Tuning a minibinder against a winged helix-turn-helix regulator

The target is a winged helix-turn-helix transcriptional regulator from a Chloroflexota bacterium, possibly a single domain of it. The binding site spans several helices and a loop, mixing hydrophobic and charged side chains.

Target sequence: MGVKTDERRFEPGFVALVTQLNKAIHRRSSEELLGMRLKPYVTLGYIRDHPGVAQGDLEAAMFMDANAVVLLLNELETARYVVRRRDPQDRRRHIVELTTAGRHARERADRAREGLEDEVLSGISPEERKTLRRLLERILDSLLQPASEARA

The 70-residue starting binder: SPKVALARRNIAARQDWTGEKSTEKMRERVKRQAAKSPKAKADTIWLLSEIAGVPKEDVEQALKAAGLIS

Folding the sequences together gives this model.
Amino acid sequence: MGVKTDERRFEPGFVALVTQLNKAIHRRSSEELLGMRLKPYVTLGYIRDHPGVAQGDLEAAMFMDANAVVLLLNELETARYVVRRRDPQDRRRHIVELTTAGRHARERADRAREGLEDEVLSGISPEERKTLRRLLERILDSLLQPASEARA
Amino acid sequence: SPKVALARRNIAARQDWTGEKSTEKMRERVKRQAAKSPKAKADTIWLLSEIAGVPKEDVEQALKAAGLIS
């Protein structure tokens, strides 16, 4: 019994609070944080790291079917983040290239993603962050036990 | 174990990414893709790290513990 008072009737319980936090963080950690949707973000990173990647190679690398890759690349081209050109050595291959704008957009998103934890926890002292982490890990460990170890 | 539980989360993230409803089909797809080559293995680990925002080292350890990569 760590807290007393009549006010408890209007305070969210732990589960409700975690749900609210998850939604707030998720809104910050997806489109708003990155300045783009997650699939564009991930795909730009792959193209950056694999110069000369063919459109067909993205299907396997991104776990996406051909139609989904075409639609995604259309979106990225419309945003001027990528360009496509035919491989001069194989007219059936389209090479996907990152533009300067695409590189900068990915770099901004990378920095934002790297800073998310500090942003979310900005009002929490380093000591409090350590305690919070330990407590959340204990709860998570309890909840993620395999079914063979858990009892109903 | 905690590593098996993390591997389950990794599979779920790929299901959300692809729209695949069958956990068994997704597990087999991840395993099959990662086995094709060292590059395919690295790409598989990398993709999940990017989707989930989790370090590649942790993803690799979790997938090994679940028997999805070697």

At the outset, binder Trp17 lies against target Leu38, Lys39, Val42 and Met62. Several binder side chains surround target Phe63, and the binder's third helix meets target Tyr46.

None of these binders has been made or assayed, so every structure and binding effect is a prediction. Each mutant is built on the running best, and its substitutions carry forward only if it improves on that design.

1. Q: What do Asn10Leu and Ala52Gln do together? Binder Asn10, in helix 1, has no lasting target contact, and Ala52, in helix 3, only grazes target Arg113. A: Computed binding goes up, making this the running best. Neither new residue holds the target, so the effect is probably indirect. Binder Arg8 and Arg9 gain salt bridges to target Glu149 and Glu137, respectively, although some packing against target Met62 and Phe63 is lost.

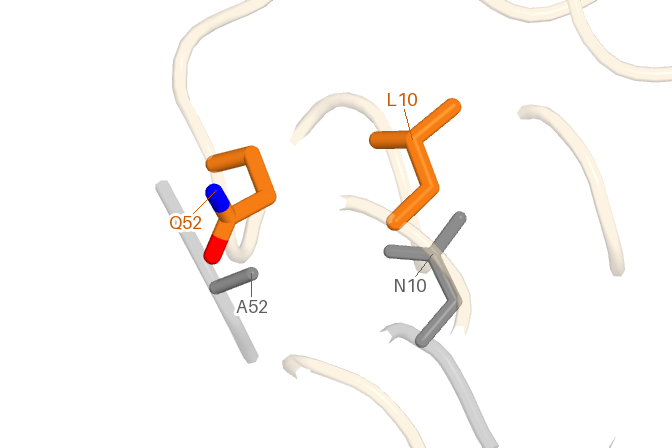
Asn10Leu and Ala52Gln, with old side chains gray and new ones orange; target residues, blue in close-ups, are too distant to appear here. Throughout, dashed lines are the polar contacts of just the one model drawn; the text follows the consensus of the predictions, so the two can differ.

2. Q: What about Arg8Ile with Trp17Tyr, in helix 1? Binder Arg8 touches target Leu144, Gln145 and Pro146 besides pairing with Glu149. Binder Trp17 supplements its packing with hydrogen bonds to target Lys39 and the Met62 backbone. A: Computed binding drops sharply. Ile8 keeps only target Leu144, while Tyr17 retains the packing without the hydrogen bonds. Both losses may contribute.

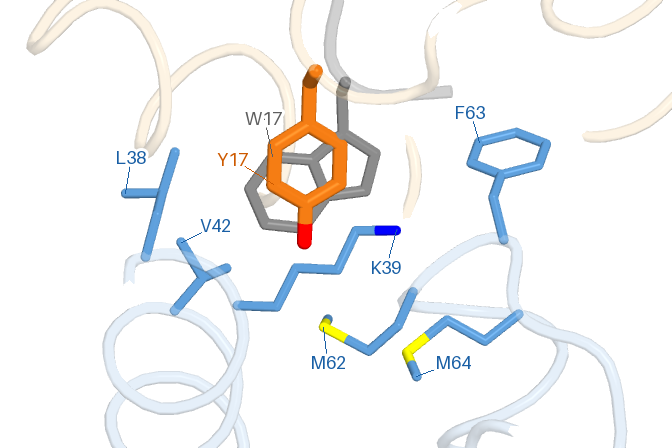
Trp17Tyr with target Leu38, Lys39, Val42 and Met62.

3. Q: How do Trp17Asn and Trp46Gly fare? Binder Trp17 sits by target Leu38, Lys39 and Val42. Binder Trp46, in helix 3, contacts target Val42, Gly45, Tyr46, His50 and Met62 and hydrogen-bonds to Asp49. A: The mutant is far inferior by the score. It cannot be placed reliably on the target, plausibly because so much aromatic surface is gone.

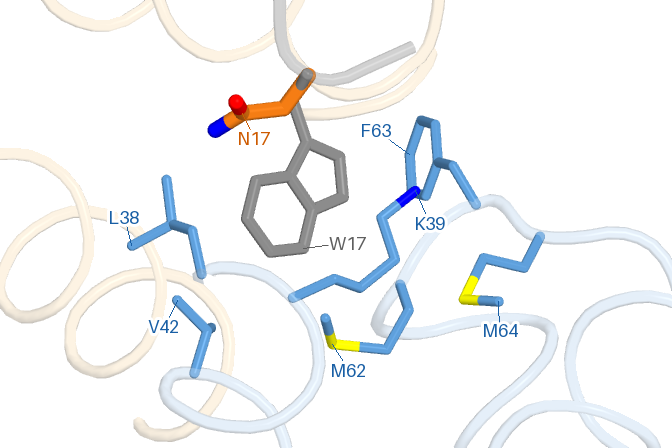
Trp17Asn with target Leu38, Lys39, Val42 and Met62.

4. Q: What does Trp17Tyr do alone, replacing the indole beside target Leu38, Lys39 and Val42? A: Computed binding goes down. Tyr17 loses target Val42 and the hydrogen bonds, and binder Thr18, Met26 and Arg29 release target Phe63. Tryptophan's shape and ring NH probably help seat this whole region. The steeper fall in mutant 2 suggests that Arg8Ile has its own cost.

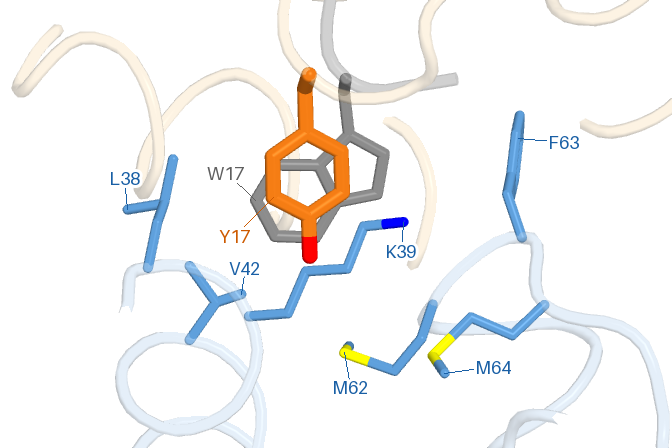
Trp17Tyr beside target Leu38, Lys39, Val42 and Phe63.

5. Q: What follows from Asp43Asn, in helix 3? Binder Asp43 hydrogen-bonds to target Tyr46 and rests against it and Ala61. A: By the score, this mutant is inferior. Asn43 keeps only target Ala61, and binder Lys39 also loses its hydrogen bond to target Tyr46. The charged carboxylate is likely a better partner than an amide for the tyrosine hydroxyl.

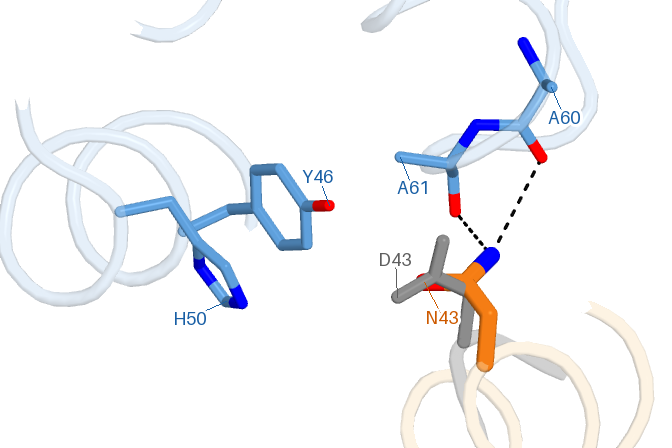
Asp43Asn with target Tyr46, His50, Ala60 and Ala61.

6. Q: What if Ala5His accompanies Trp17Tyr? Binder Ala5, in helix 1, touches target Asp141, while Trp17 links target Lys39 and Met62. A: Computed binding falls. His5 still touches target Asp141, and Tyr17 again gives up target Val42 and the hydrogen bonds. The resemblance to mutant 4 points to the tyrosine.

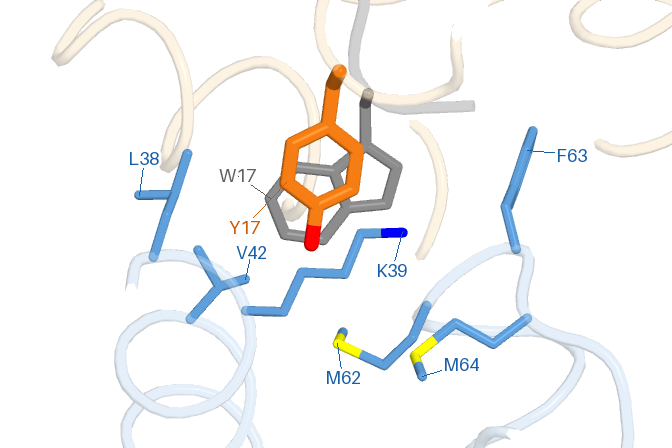
Trp17Tyr near target Lys39, Val42, Met62 and Phe63.

7. Q: How does Arg8Trp do, where the binder's arginine lies along target Leu144, Gln145 and Pro146 and pairs with Glu149? A: It is inferior by the score. Trp8 loses target Gln145 and trades the salt bridge for a hydrogen bond. A bulky, rigid ring may fit this partly polar spot less well.

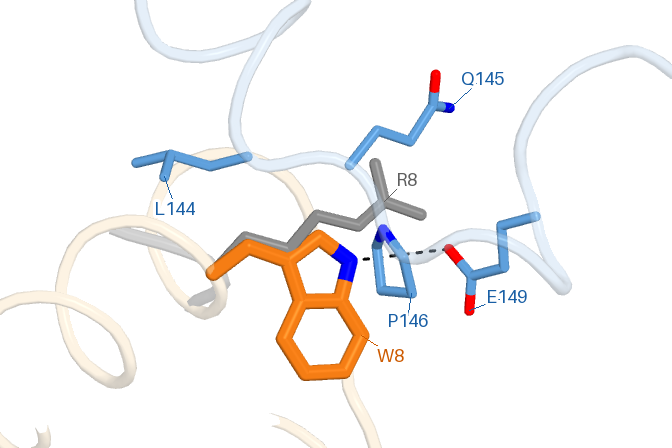
Arg8Trp with target Leu144, Gln145, Pro146 and Glu149.

8. Q: What comes of Gly53Lys, at a binder loop position with no lasting target contact? A: Computed binding rises, and Lys53 joins the running best. The contacts do not explain this, since the lysine lands near target Arg106, another positive charge.

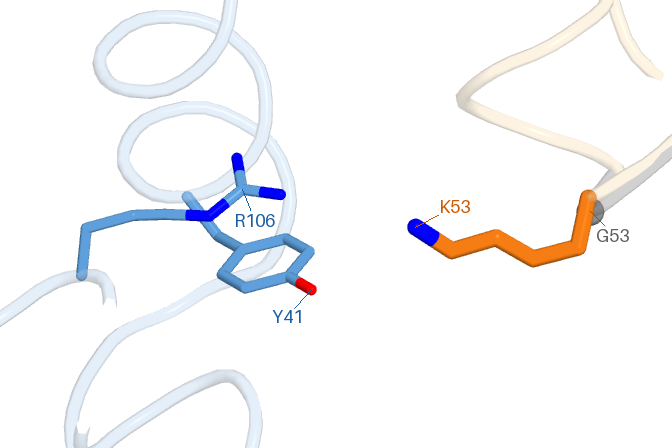
Gly53Lys with target Tyr41 and Arg106.

9. Q: What does Thr18Trp do in helix 1, where the binder's threonine touches target Phe63? A: Computed binding goes down. Trp18 still meets target Phe63, and binder Trp17 even regains target Met62, so the contacts offer no clear cause. Crowding is one possibility.

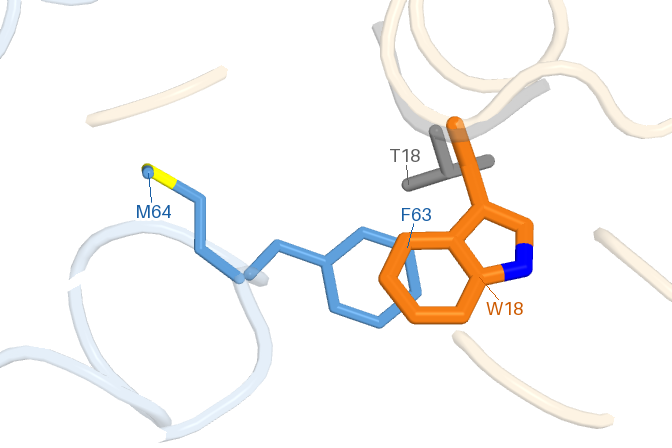
Thr18Trp with target Phe63 and Met64.

10. Q: How about Gln33Leu with Glu50Tyr? Binder Gln33, in helix 2, touches target Phe63. Binder Glu50, in helix 3, touches target Val42 and forms a salt bridge with Arg106. A: The pair is inferior by the score. Leu33 keeps target Phe63, while Tyr50 contacts target Tyr41 and Val42 and hydrogen-bonds to Arg106. Tyrosine's bulk or leucine's lack of polarity could be responsible, but neither is isolated.

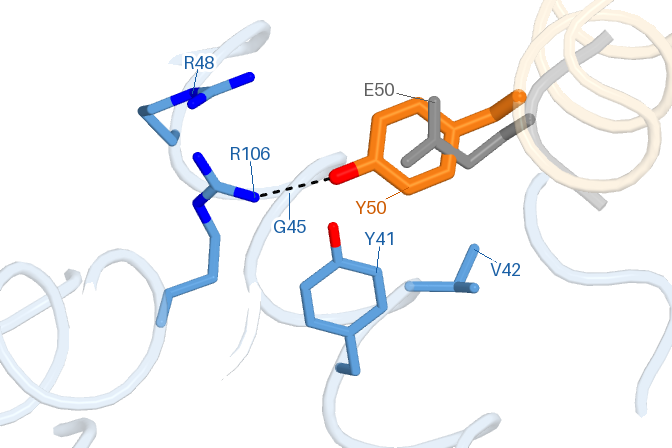
Glu50Tyr with target Tyr41, Val42 and Arg106.

11. Q: What is the effect of Gln61Glu, at a position in binder helix 4 with no persistent target contact? A: Computed binding holds about level. The glutamate also stays clear of the target, probably too far away for its charge to count.

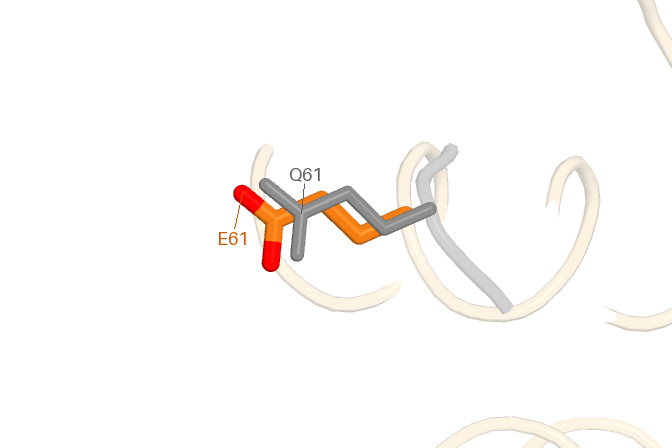
Gln61Glu, with no target residue close enough to show.

12. Q: What happens with Arg9Asn and Leu47Thr? Binder Arg9, in helix 1, lies against target Leu140 and Leu144 and forms salt bridges with Glu137 and Asp141. Binder Leu47, in helix 3, touches target Met62. A: The score is about the same. Asn9 leaves the target, while Thr47 hydrogen-bonds to the backbone of target Ala61. Either gains offset losses, or the arginine matters less than its contacts suggest.

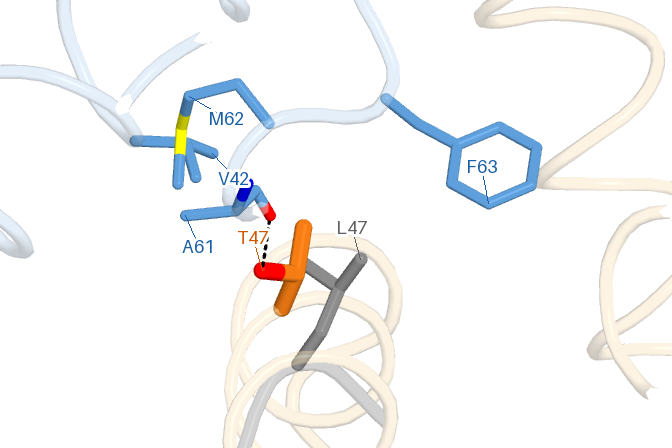
Leu47Thr with target Val42, Ala61, Met62 and Phe63.

13. Q: And Arg8His with Trp46Tyr? Binder Arg8 meets target Leu144, Pro146 and Glu149, while Trp46 spans the surface from target Val42 to His50 and Met62. A: Computed binding is essentially unchanged. His8 keeps target Pro146 and hydrogen-bonds to Glu149. The binder's new tyrosine hydrogen-bonds to target Asp49 and the backbone of target Gly45 and Tyr46, perhaps compensating for lost hydrophobic packing.

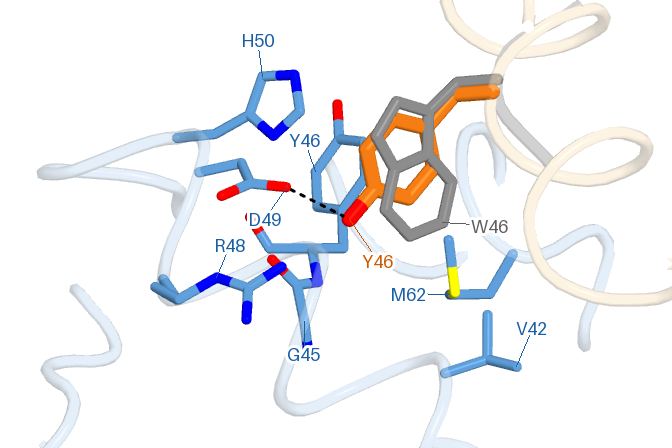
Trp46Tyr with target Gly45, Tyr46, Asp49 and His50.

14. Q: What does Gln52Gly do at the end of binder helix 3, where the glutamine has no stable target contact? A: The score barely moves. Glycine makes no lasting contact either, suggesting that this side chain is dispensable.

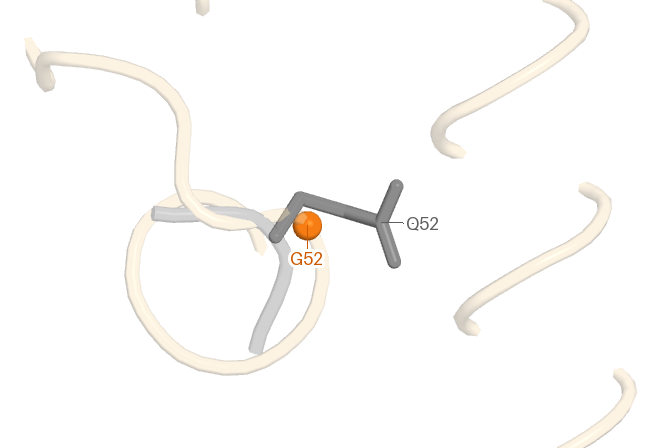
Gln52Gly, with no target residue in drawing range.

15. Q: How do Arg14Leu and Glu50His fare? Binder Arg14, in helix 1, touches target Phe63, while Glu50 meets target Val42 and pairs with Arg106. A: Computed binding goes up greatly, and both substitutions enter the running best. Leu14 stays on target Phe63, which gains packing from binder Val30 and Thr44 and a hydrogen bond to its backbone from binder Arg29. Binder His50 lacks the salt bridge and only brushes target Val42 and Asp49. A snugger, more hydrophobic pocket for the phenylalanine is a plausible reason, though neither substitution can be credited alone.

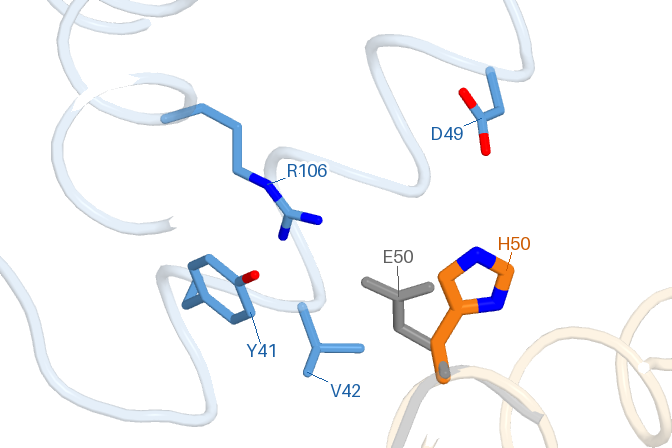
Glu50His with target Tyr41, Val42, Asp49 and Arg106.

16. Q: What about Trp46Tyr with Lys53Gly? Binder Trp46 still occupies the patch around target Tyr46 and Asp49, and Lys53 has no lasting target contact. A: The mutant roughly ties the running best by the score. The tyrosine repeats its hydrogen bonds from mutant 13, Gly53 stays off the target, and binder His50 settles against target Val42. Tyrosine again looks tolerated, and the lysine may not be essential here.

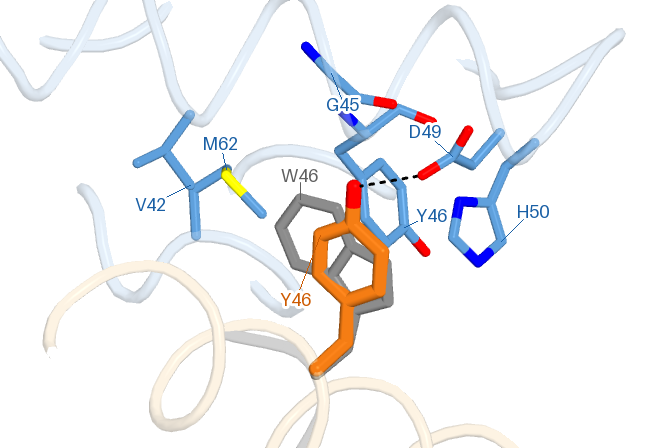
Trp46Tyr beside target Val42, Gly45, Tyr46 and Asp49.

17. Q: What does Gln52Gly do in this newer background, with the binder's glutamine still off the target? A: Computed binding stays about level. Gly52 adds no contact, and binder Arg29 loses its hydrogen bond to the backbone of target Phe63, suggesting that this bond contributes little.

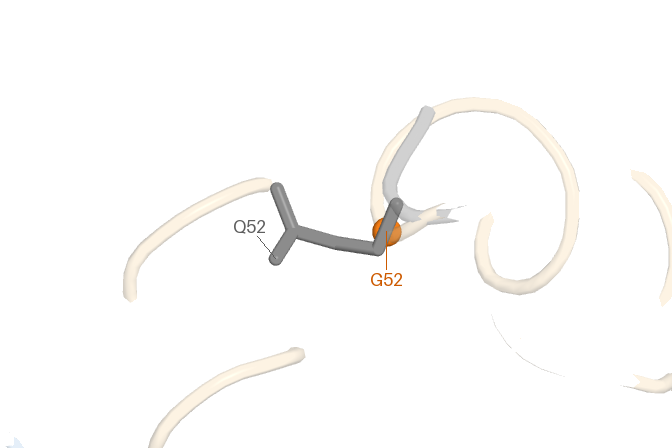
Gln52Gly, with no target residue near enough to draw.

18. Q: What follows from Gln33Asn, which shortens a binder side chain resting on target Phe63? A: There is little change in computed binding. Asn33 still reaches the phenylalanine, so either amide seems to serve.

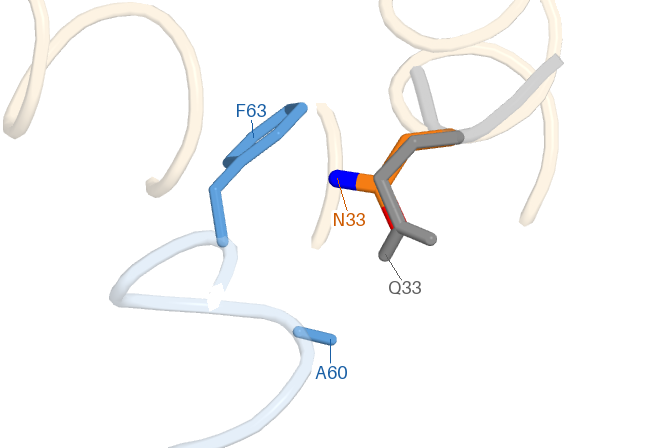
Gln33Asn with target Ala60 and Phe63.

The overall best is mutant 15, carrying Asn10Leu, Arg14Leu, Glu50His, Ala52Gln and Gly53Lys. Its computed binding is far above that of the starting binder, and its interface is predicted with confidence.

Final sequence: SPKVALARRLIAALQDWTGEKSTEKMRERVKRQAAKSPKAKADTIWLLSHIQKVPKEDVEQALKAAGLIS

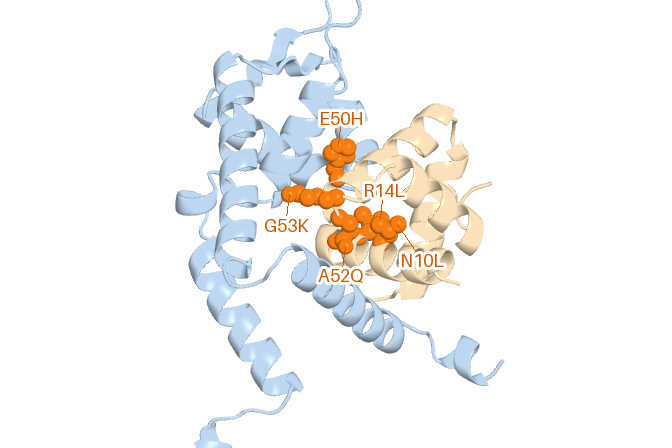
The final complex, with the target pale blue, the binder pale orange and side chains that differ from the start as orange spheres.

So what does this target want? The predictions favor tryptophan at binder position 17, lying against target Leu38, Lys39 and Val42 and hydrogen-bonding to the Met62 backbone. They favor aspartate at binder position 43 for target Tyr46, and at binder position 46 an aromatic that can hydrogen-bond to target Asp49, either tryptophan or, apparently, tyrosine.

They also favor enclosing target Phe63, here with binder Leu14, Thr18, Met26, Arg29, Val30, Gln33, Thr44 and Leu47. The largest predicted gain comes from binder Leu14 and His50 together, without a salt bridge to target Arg106. Near target Glu149, arginine or possibly histidine suits binder position 8, while positions 52 and 61 appear permissive.

The binder substitutions to avoid, by these predictions, are a smaller residue at 17, asparagine at 43, tryptophan at 8 or 18, and Leu33 combined with Tyr50.